Substitutions in an antibody Fv against a Companilactobacillus PIN domain-containing protein

The target was a PIN domain-containing protein from Companilactobacillus, possibly a single domain of it: MKPEKNKYLVLETNVLLESFLTYREVFTEYFKTMKVIERGEALRYETYSRLTDNYMSNIHRFIKVCDSYITKYHFEETVMAESLNKYFVVLIDAINCLDIDSDSIDHLSLEQSKAKIKSSEVEFMNTINFLVK

Starting Fv, numbered sequentially along each chain: VH: EVQLVESGGGLVQPGGSLRLSCAASGFTSDYYFIHWVRQAPGKGLEWVAAIRLYDGNTYYADSVKGRFTISADTSKNTAYLQMNSLRAEDTAVYYCSRSGILPNPEVWGQGTLVTVSS VL: DIQMTQSPSSLSASVGDRVTITCRASQDIFDWLAWYQQKPGKAPKLLIYSADTLESGVPSRFSGSRSGTDFTLTISSLQPEDFATYYCQQSRSSRWTFGQGTKVEIK

Modelled complex:
Amino acid sequence: MKPEKNKYLVLETNVLLESFLTYREVFTEYFKTMKVIERGEALRYETYSRLTDNYMSNIHRFIKVCDSYITKYHFEETVMAESLNKYFVVLIDAINCLDIDSDSIDHLSLEQSKAKIKSSEVEFMNTINFLVK
Amino acid sequence: EVQLVESGGGLVQPGGSLRLSCAASGFTSDYYFIHWVRQAPGKGLEWVAAIRLYDGNTYYADSVKGRFTISADTSKNTAYLQMNSLRAEDTAVYYCSRSGILPNPEVWGQGTLVTVSS
Amino acid sequence: DIQMTQSPSSLSASVGDRVTITCRASQDIFDWLAWYQQKPGKAPKLLIYSADTLESGVPSRFSGSRSGTDFTLTISSLQPEDFATYYCQQSRSSRWTFGQGTKVEIK
């Protein structure tokens, strides 16, 4: 029965979307905390190294969520999977705006990364929008 | 289903050049990476080079940097490894692999043999 | 580069034995670790990705685990077709690195 399979797909796609929105806020903390450290307003244990580790850990967790969903519904070779790969590429690239060795921020790279991330978020949401309704 | 087929291997003299191809028979998008991995006879796996199709960024093992060039033609679904100044220690089976940030599926070719000998 | 230290280099075992192979990463790679099986004259075959997830078609006697930067491949009951060389590989970096390999031989 096609309608039953479509119904479960819609429910689980909405769960994925909720996860995406939650993780988007988590990734925003990377950029916020980076600026707190730059202003000298950070606690002693708030370092660029710890910030980067936490950011990468959360990226990895969301990758596992997406991979589980893509595998379950066999979406590996779809525009949706492609948009998720792009999203994760631009998220990981945002590490490059931060030079751990020199404790500095490349502000041009930072603004470019934020723009690329926002664009990739929109692209992903467009690929799943018809599945959630 | 995506398949990768390597070609261009053969016998070449030290100091010579050879170009390997990695052709994909299926969907390939700019958001994947193509890697070359080699294995010398009786030895382990050694990563050689990678290209990120999204922006064309390239990565090389220190052992081949300056001698090998990885490139891709996305319109032909093909990646290339240009090997110059070949040495005997470059003798190996060369595999290509496609990977994404999402770990599944990872795709490997069957390999092509390069022999560098007088 | 991220170094992958694999041990042992070789081991001898009998059919039915429990086999354990370990890899240690020089820095945190999260779960971005794969295990490969390779038989002579063949391309590497993916067994496990994301540290503990079995590839489709791989027997359940294979399992992977992670504790920090230490990763373990376990074969619960060794079969004749499992005599091969095994490699770990990290993909945290675009510059992949492999362990040196573990040859599993018949005792």

All structures and effects described here were computed, and none has been confirmed by experiment.

Step 1. Heavy Y31F was combined with light W32Y. Heavy Y31 lay against target E82, N85 and K86, hydrogen-bonding to K86, while light W32 lay against target M56, H60 and I63, hydrogen-bonding to H60. The pair was predicted to be strongly deleterious, and the starting design remained the baseline. The variant could not be placed reliably on the target. Losing the tyrosine hydroxyl or the broad indole ring may have been responsible.

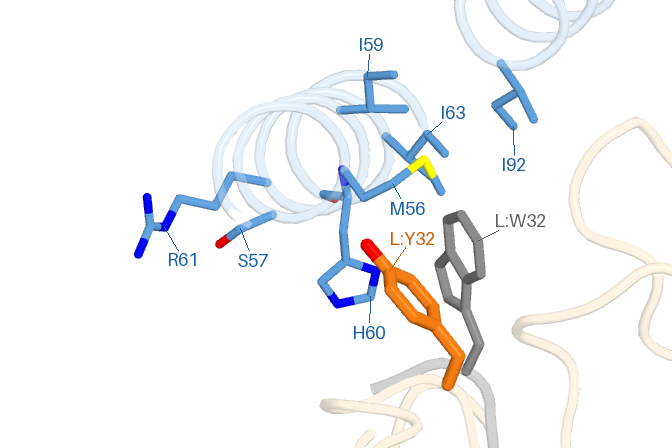
Light W32Y overlaid on the baseline pose near target M56, H60 and I63, with the old side chain gray, the new one orange and target residues blue. Here and below, any dashes link polar atoms that lie close in one sampled model; the text follows the consensus of the predictions, so the two can differ.

Step 2. Heavy R52K altered a residue that touched target V89 and formed a salt bridge with D93, and heavy N104R altered one that hydrogen-bonded to target T71. Together they were predicted to be beneficial, and both entered the baseline. Heavy K52 kept the salt bridge, while heavy R104 kept the hydrogen bond and also paired with target E76. The added charge complementarity may explain the gain.

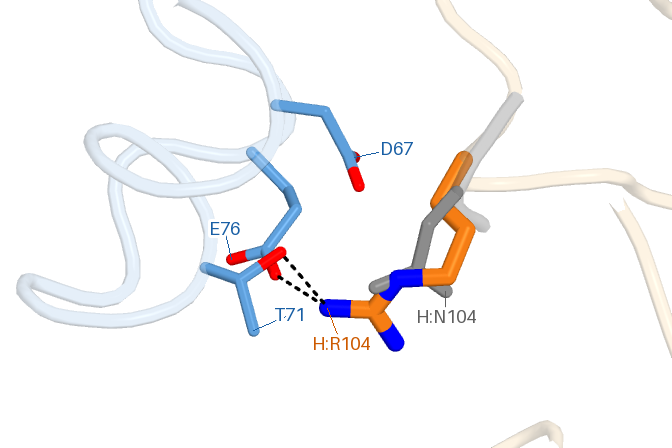
Heavy N104R with target D67, T71 and E76.

Step 3. Heavy Y31N and heavy P103H replaced the tyrosine resting on target E82, N85 and K86 and the proline resting on target D67. This variant was predicted to be damaging and was not kept. Heavy N31 hydrogen-bonded to target E82 and N85, but heavy H103 found no stable partner, and heavy R104 lost its bonds to target T71 and E76. The rigid proline may have held heavy CDR3 in shape.

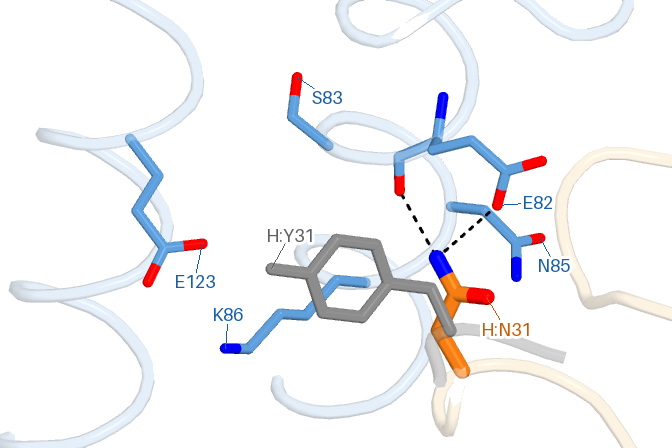
Heavy Y31N with target E82, N85 and K86.

Step 4. Heavy G100N was paired with the framework substitution light Y49H. The glycine only grazed target N85, whereas the tyrosine lay against target D67 and hydrogen-bonded to it. The predicted effect was severely damaging, so the baseline stood. Heavy N100 met target N85, but light H49 lost hold of D67, and the contacts of heavy R104 and P105 were disturbed. Histidine may have been too short, or a side chain at heavy 100 may have strained the loop.

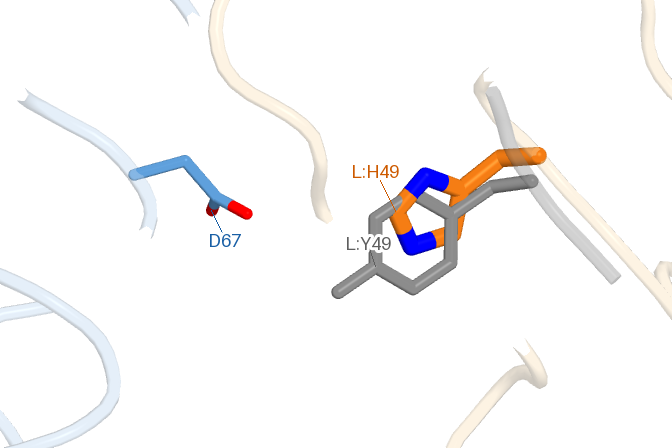
Light Y49H with target D67.

Step 5. Heavy Y54R replaced a ring lying on target K86 and V90, and light D31V replaced an aspartate that hydrogen-bonded to target H60 and paired with K64. Predicted to be highly deleterious, both were dropped. No dependable arrangement of the complex emerged. Arginine beside a target lysine could have been repelled, and valine could not reproduce the aspartate's polar bonds.

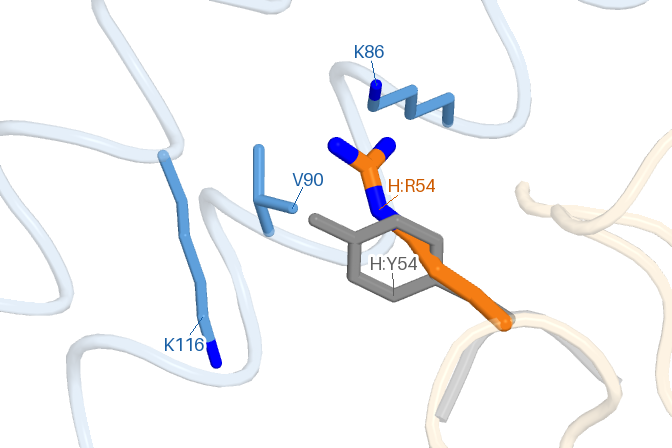
Heavy Y54R overlaid on the baseline pose near target K86, V90 and K116.

Step 6. Heavy F27H and heavy Y31S both fell in CDR1, where the phenylalanine brushed target E82 and the tyrosine covered target E82, N85 and K86. The combination was predicted to be strongly advantageous and became the baseline. Heavy H27 hydrogen-bonded to target E82 and the backbone of E77. Heavy S31 bonded to the target E82 backbone while still touching N85 and K86, and heavy D30 gained a salt bridge with target K86. Smaller polar residues probably fitted this charged patch better, outweighing hydrogen bonds lost at heavy R104 and light Y49.

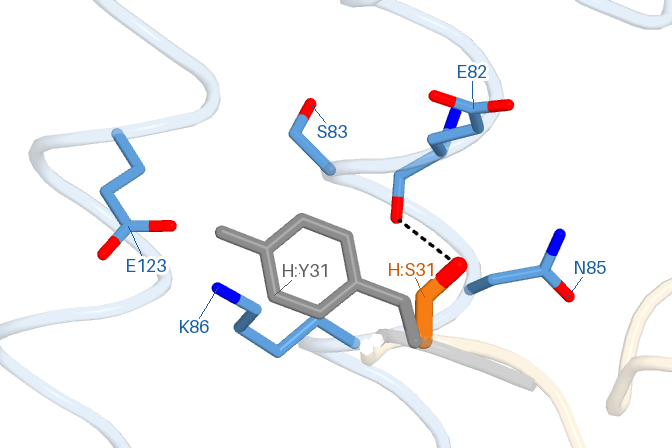
Heavy Y31S with target E82, N85 and K86.

Step 7. Heavy S31R replaced the serine bonded to the target E82 backbone, and light F30L replaced a ring spanning target M56, S57 and H60. The result was predicted to be markedly deleterious, and neither was retained. Light L30 still reached target M56 and H60, but heavy R31 made no lasting contact, and heavy D30, Y32 and R98 lost polar bonds. A long, positive side chain probably fitted poorly next to target K86.

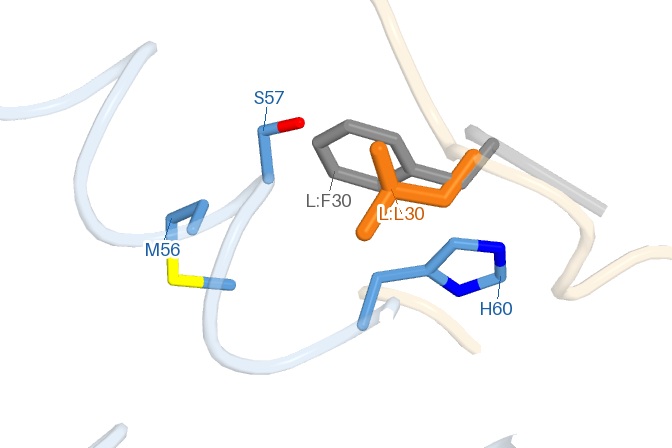
Light F30L with target M56, S57 and H60.

Step 8. Heavy Y32M removed a tyrosine hydrogen-bonded to target E82, and light F30I removed the ring on target M56, S57 and H60. These were predicted to be very damaging, leaving the baseline unchanged. Heavy M32 lay on target N85 and V89, while heavy S31 lost its packing and heavy D30 its salt bridge. Light I30 touched only target M56. Methionine may have displaced its loop neighbours, and isoleucine offered less surface than the ring.

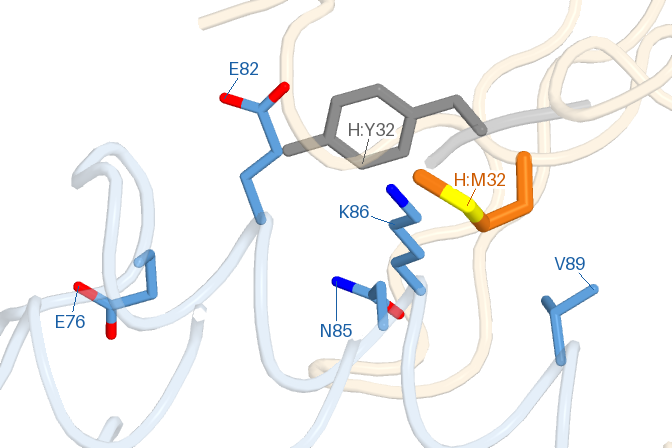
Heavy Y32M with target E82, N85 and V89.

Step 9. Heavy R98K was made with heavy L102E. The arginine paired with target E77, and the leucine sat against target N85 and F88, its backbone bonded to N85. A strongly deleterious effect was predicted, and the pair was discarded. The variant had no reliable placement, so its contacts were unknown. Burying a carboxylate near target F88 was a plausible cause, though the lysine was not tested alone.

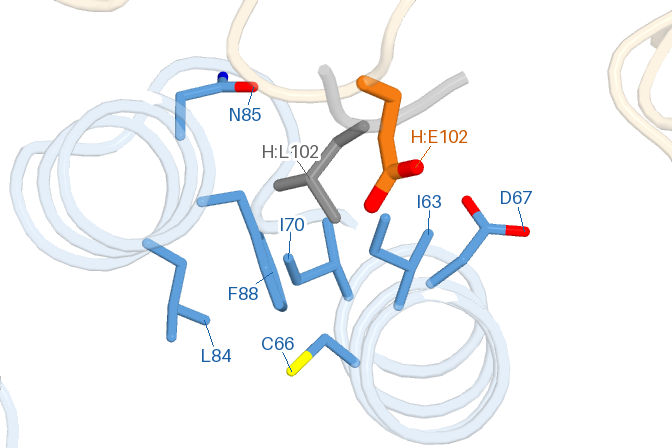
Heavy L102E overlaid on the baseline pose near target D67, I70, N85 and F88.

Step 10. Heavy L102F changed the same leucine on target N85 and F88, and light D31T changed the aspartate engaging target H60 and K64. The variant was predicted to be severely damaging and was set aside. Heavy F102 additionally reached target I63, C66, D67 and I70, while light T31 kept target H60 but lost the K64 salt bridge. Heavy Y32 and P105 also lost interactions. The ring may have crowded the site, but the contacts did not clearly explain so large a decline.

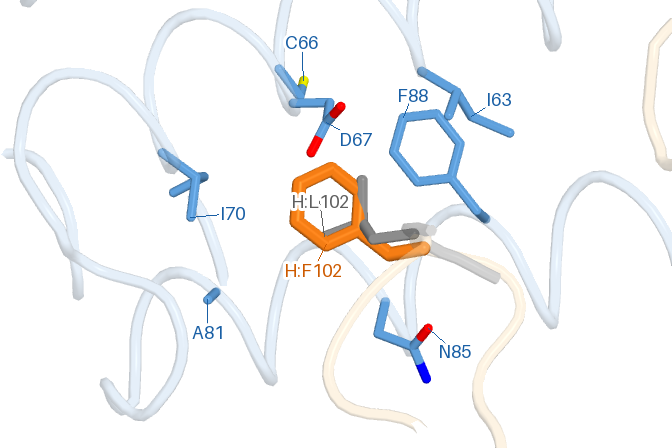
Heavy L102F with target I63, C66, D67, I70, N85 and F88.

Step 11. Heavy I101W replaced an isoleucine contacting target I63, F88, V89 and I92, and light D31G removed the side chain bonded to target H60 and K64. The two were predicted to be advantageous and were carried forward. Heavy W101 covered target F88, V89 and I92 and kept the backbone bond to N85, and heavy L102 gained target I70 and L84. Light G31 bonded to target H60 through its backbone. Fuller hydrophobic packing probably offset the lost salt bridge, although neither substitution was isolated.

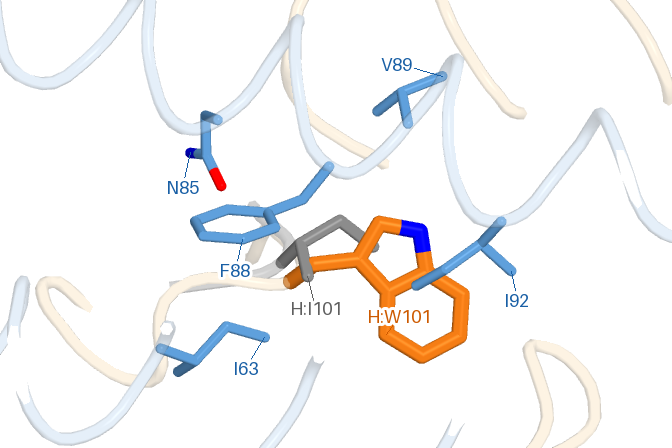
Heavy I101W with target I63, N85, F88, V89 and I92.

Step 12. Heavy S31F and heavy W101V replaced the serine beside target E82, N85 and K86 and the tryptophan on target F88, V89 and I92. They were predicted to be highly deleterious, and the baseline held. Heavy V101 still touched the hydrophobic patch, but heavy F31 lacked the bond to the target E82 backbone, and heavy S29, Y54 and R98 lost contacts. Excess bulk at heavy 31, too little at heavy 101, or both could account for this.

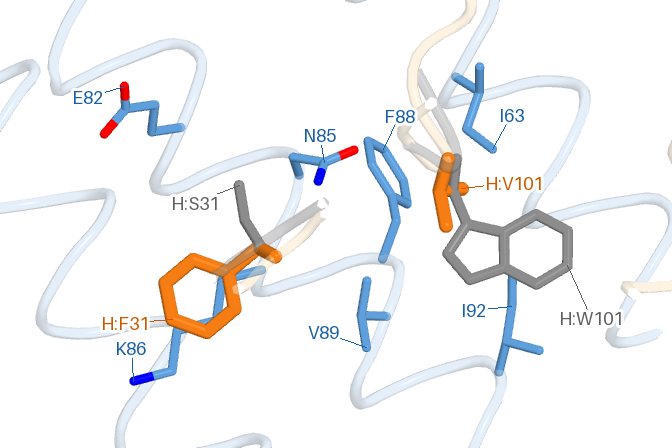
Heavy W101V and S31F with target E82, N85, K86, F88, V89 and I92.

Step 13. Heavy P103Q replaced the proline on target I63 and D67, and heavy R104N reverted the arginine paired with target E76. The predicted outcome was damaging, and neither was adopted. Heavy Q103 only skimmed target I92, heavy N104 had no persistent partner, and light R92 lost its salt bridge with target D53. As in step 3, removing the proline may have loosened the loop.

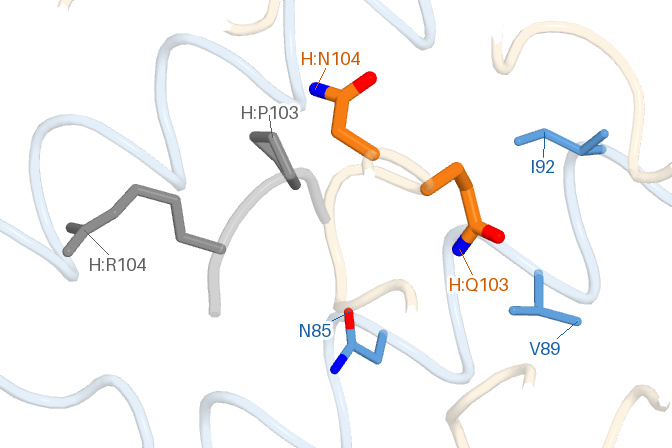
Heavy R104N and P103Q near target N85, V89 and I92, with the baseline overlaid on the variant's pose.

Step 14. Heavy S31F was combined with the reversion light G31D. The serine had bonded to the target E82 backbone, and the glycine's backbone to target H60. This pairing was predicted to be strongly damaging and was rejected. Light D31 recovered its salt bridge with target K64, but the Fv shifted, heavy F31 made no stable contact, and heavy R98 and R104 lost their salt bridges. The result again suggested that bulk at heavy 31 fitted less well than serine.

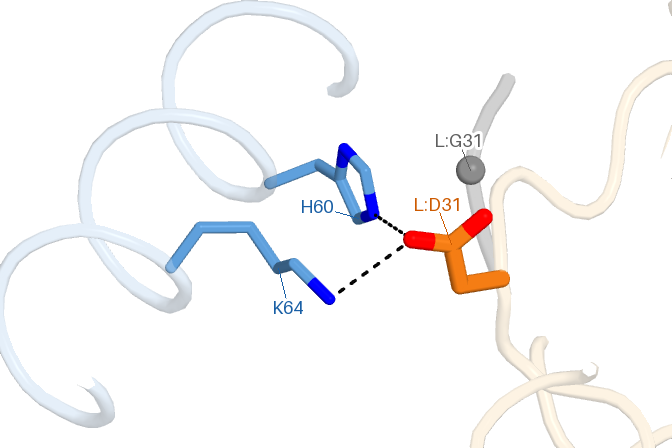
Light G31D with target H60 and K64.

Step 15. Heavy Y54V replaced the ring on target K86, V89 and V90, and heavy R98L replaced the arginine paired with target E77. The substitutions were predicted to be roughly neutral, and the baseline was kept. Heavy V54 scarcely reached target V89, heavy L98 had no consistent contact, and heavy R104 lost its salt bridge. New contacts from heavy V2, S31 and L102 to target E77, E82 and A81, respectively, may have compensated, or the lost ones contributed little.

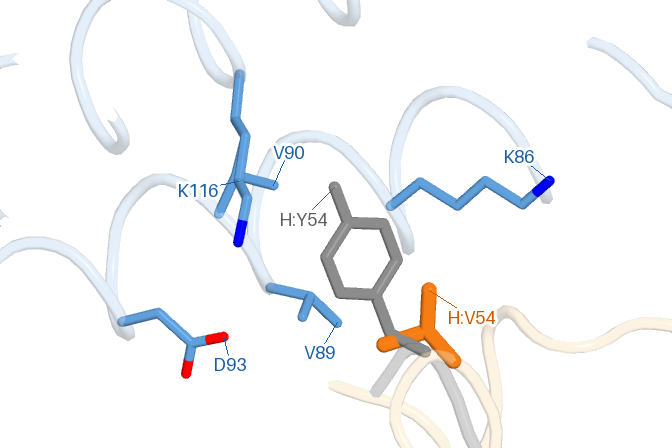
Heavy Y54V with target K86, V89 and V90.

The best design came from step 11 and carried heavy F27H, Y31S, R52K, I101W and N104R with light D31G. The set was predicted to be strongly beneficial relative to the start, with a confidently modelled interface.

Final Fv: VH: EVQLVESGGGLVQPGGSLRLSCAASGHTSDSYFIHWVRQAPGKGLEWVAAIKLYDGNTYYADSVKGRFTISADTSKNTAYLQMNSLRAEDTAVYYCSRSGWLPRPEVWGQGTLVTVSS VL: DIQMTQSPSSLSASVGDRVTITCRASQDIFGWLAWYQQKPGKAPKLLIYSADTLESGVPSRFSGSRSGTDFTLTISSLQPEDFATYYCQQSRSSRWTFGQGTKVEIK

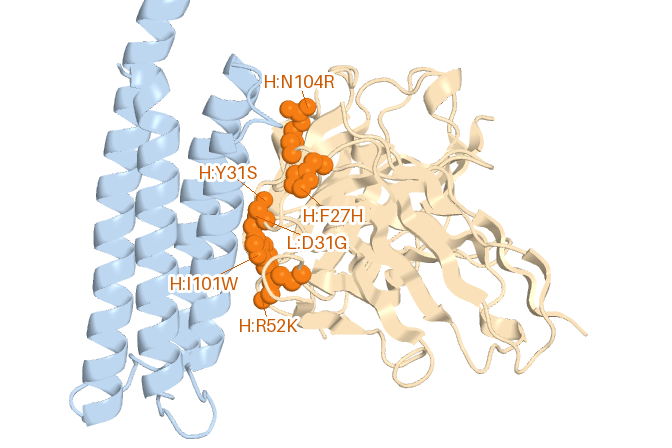
The final complex, with the target pale blue, the Fv pale orange and side chains that differ from the start as orange spheres.

Overall, the predictions favored a hydrophobic centre in heavy CDR3: a large aromatic at heavy 101 over target F88, V89 and I92, leucine at heavy 102 against target I70, L84 and F88, and proline at heavy 103. The backbone of heavy 101 and 102 hydrogen-bonded to target N85. Beside target E82 and K86, the preferred combination was a small polar serine at heavy 31 with histidine at heavy 27, although the histidine was not among the final contacts. Along the target helix bearing H60, the best design kept aromatics at light 30, 32 and 49, with glycine at light 31. Complementary charges surrounded this centre, pairing heavy K52, R98 and R104 with target D93, E77 and E76, and light D52 and R92 with target K64 and D53. Losing the E76 and E77 bridges together with the heavy Y54 ring was nevertheless predicted to be tolerated in one variant.

The predictions disfavored variants with phenylalanine or arginine at heavy 31, glutamate or phenylalanine at heavy 102, a replacement for heavy G100 or P103, or changes to the aromatics at heavy 32 and light 30, 32 and 49. Because every substitution was made in a pair, each single-position preference remains an inference.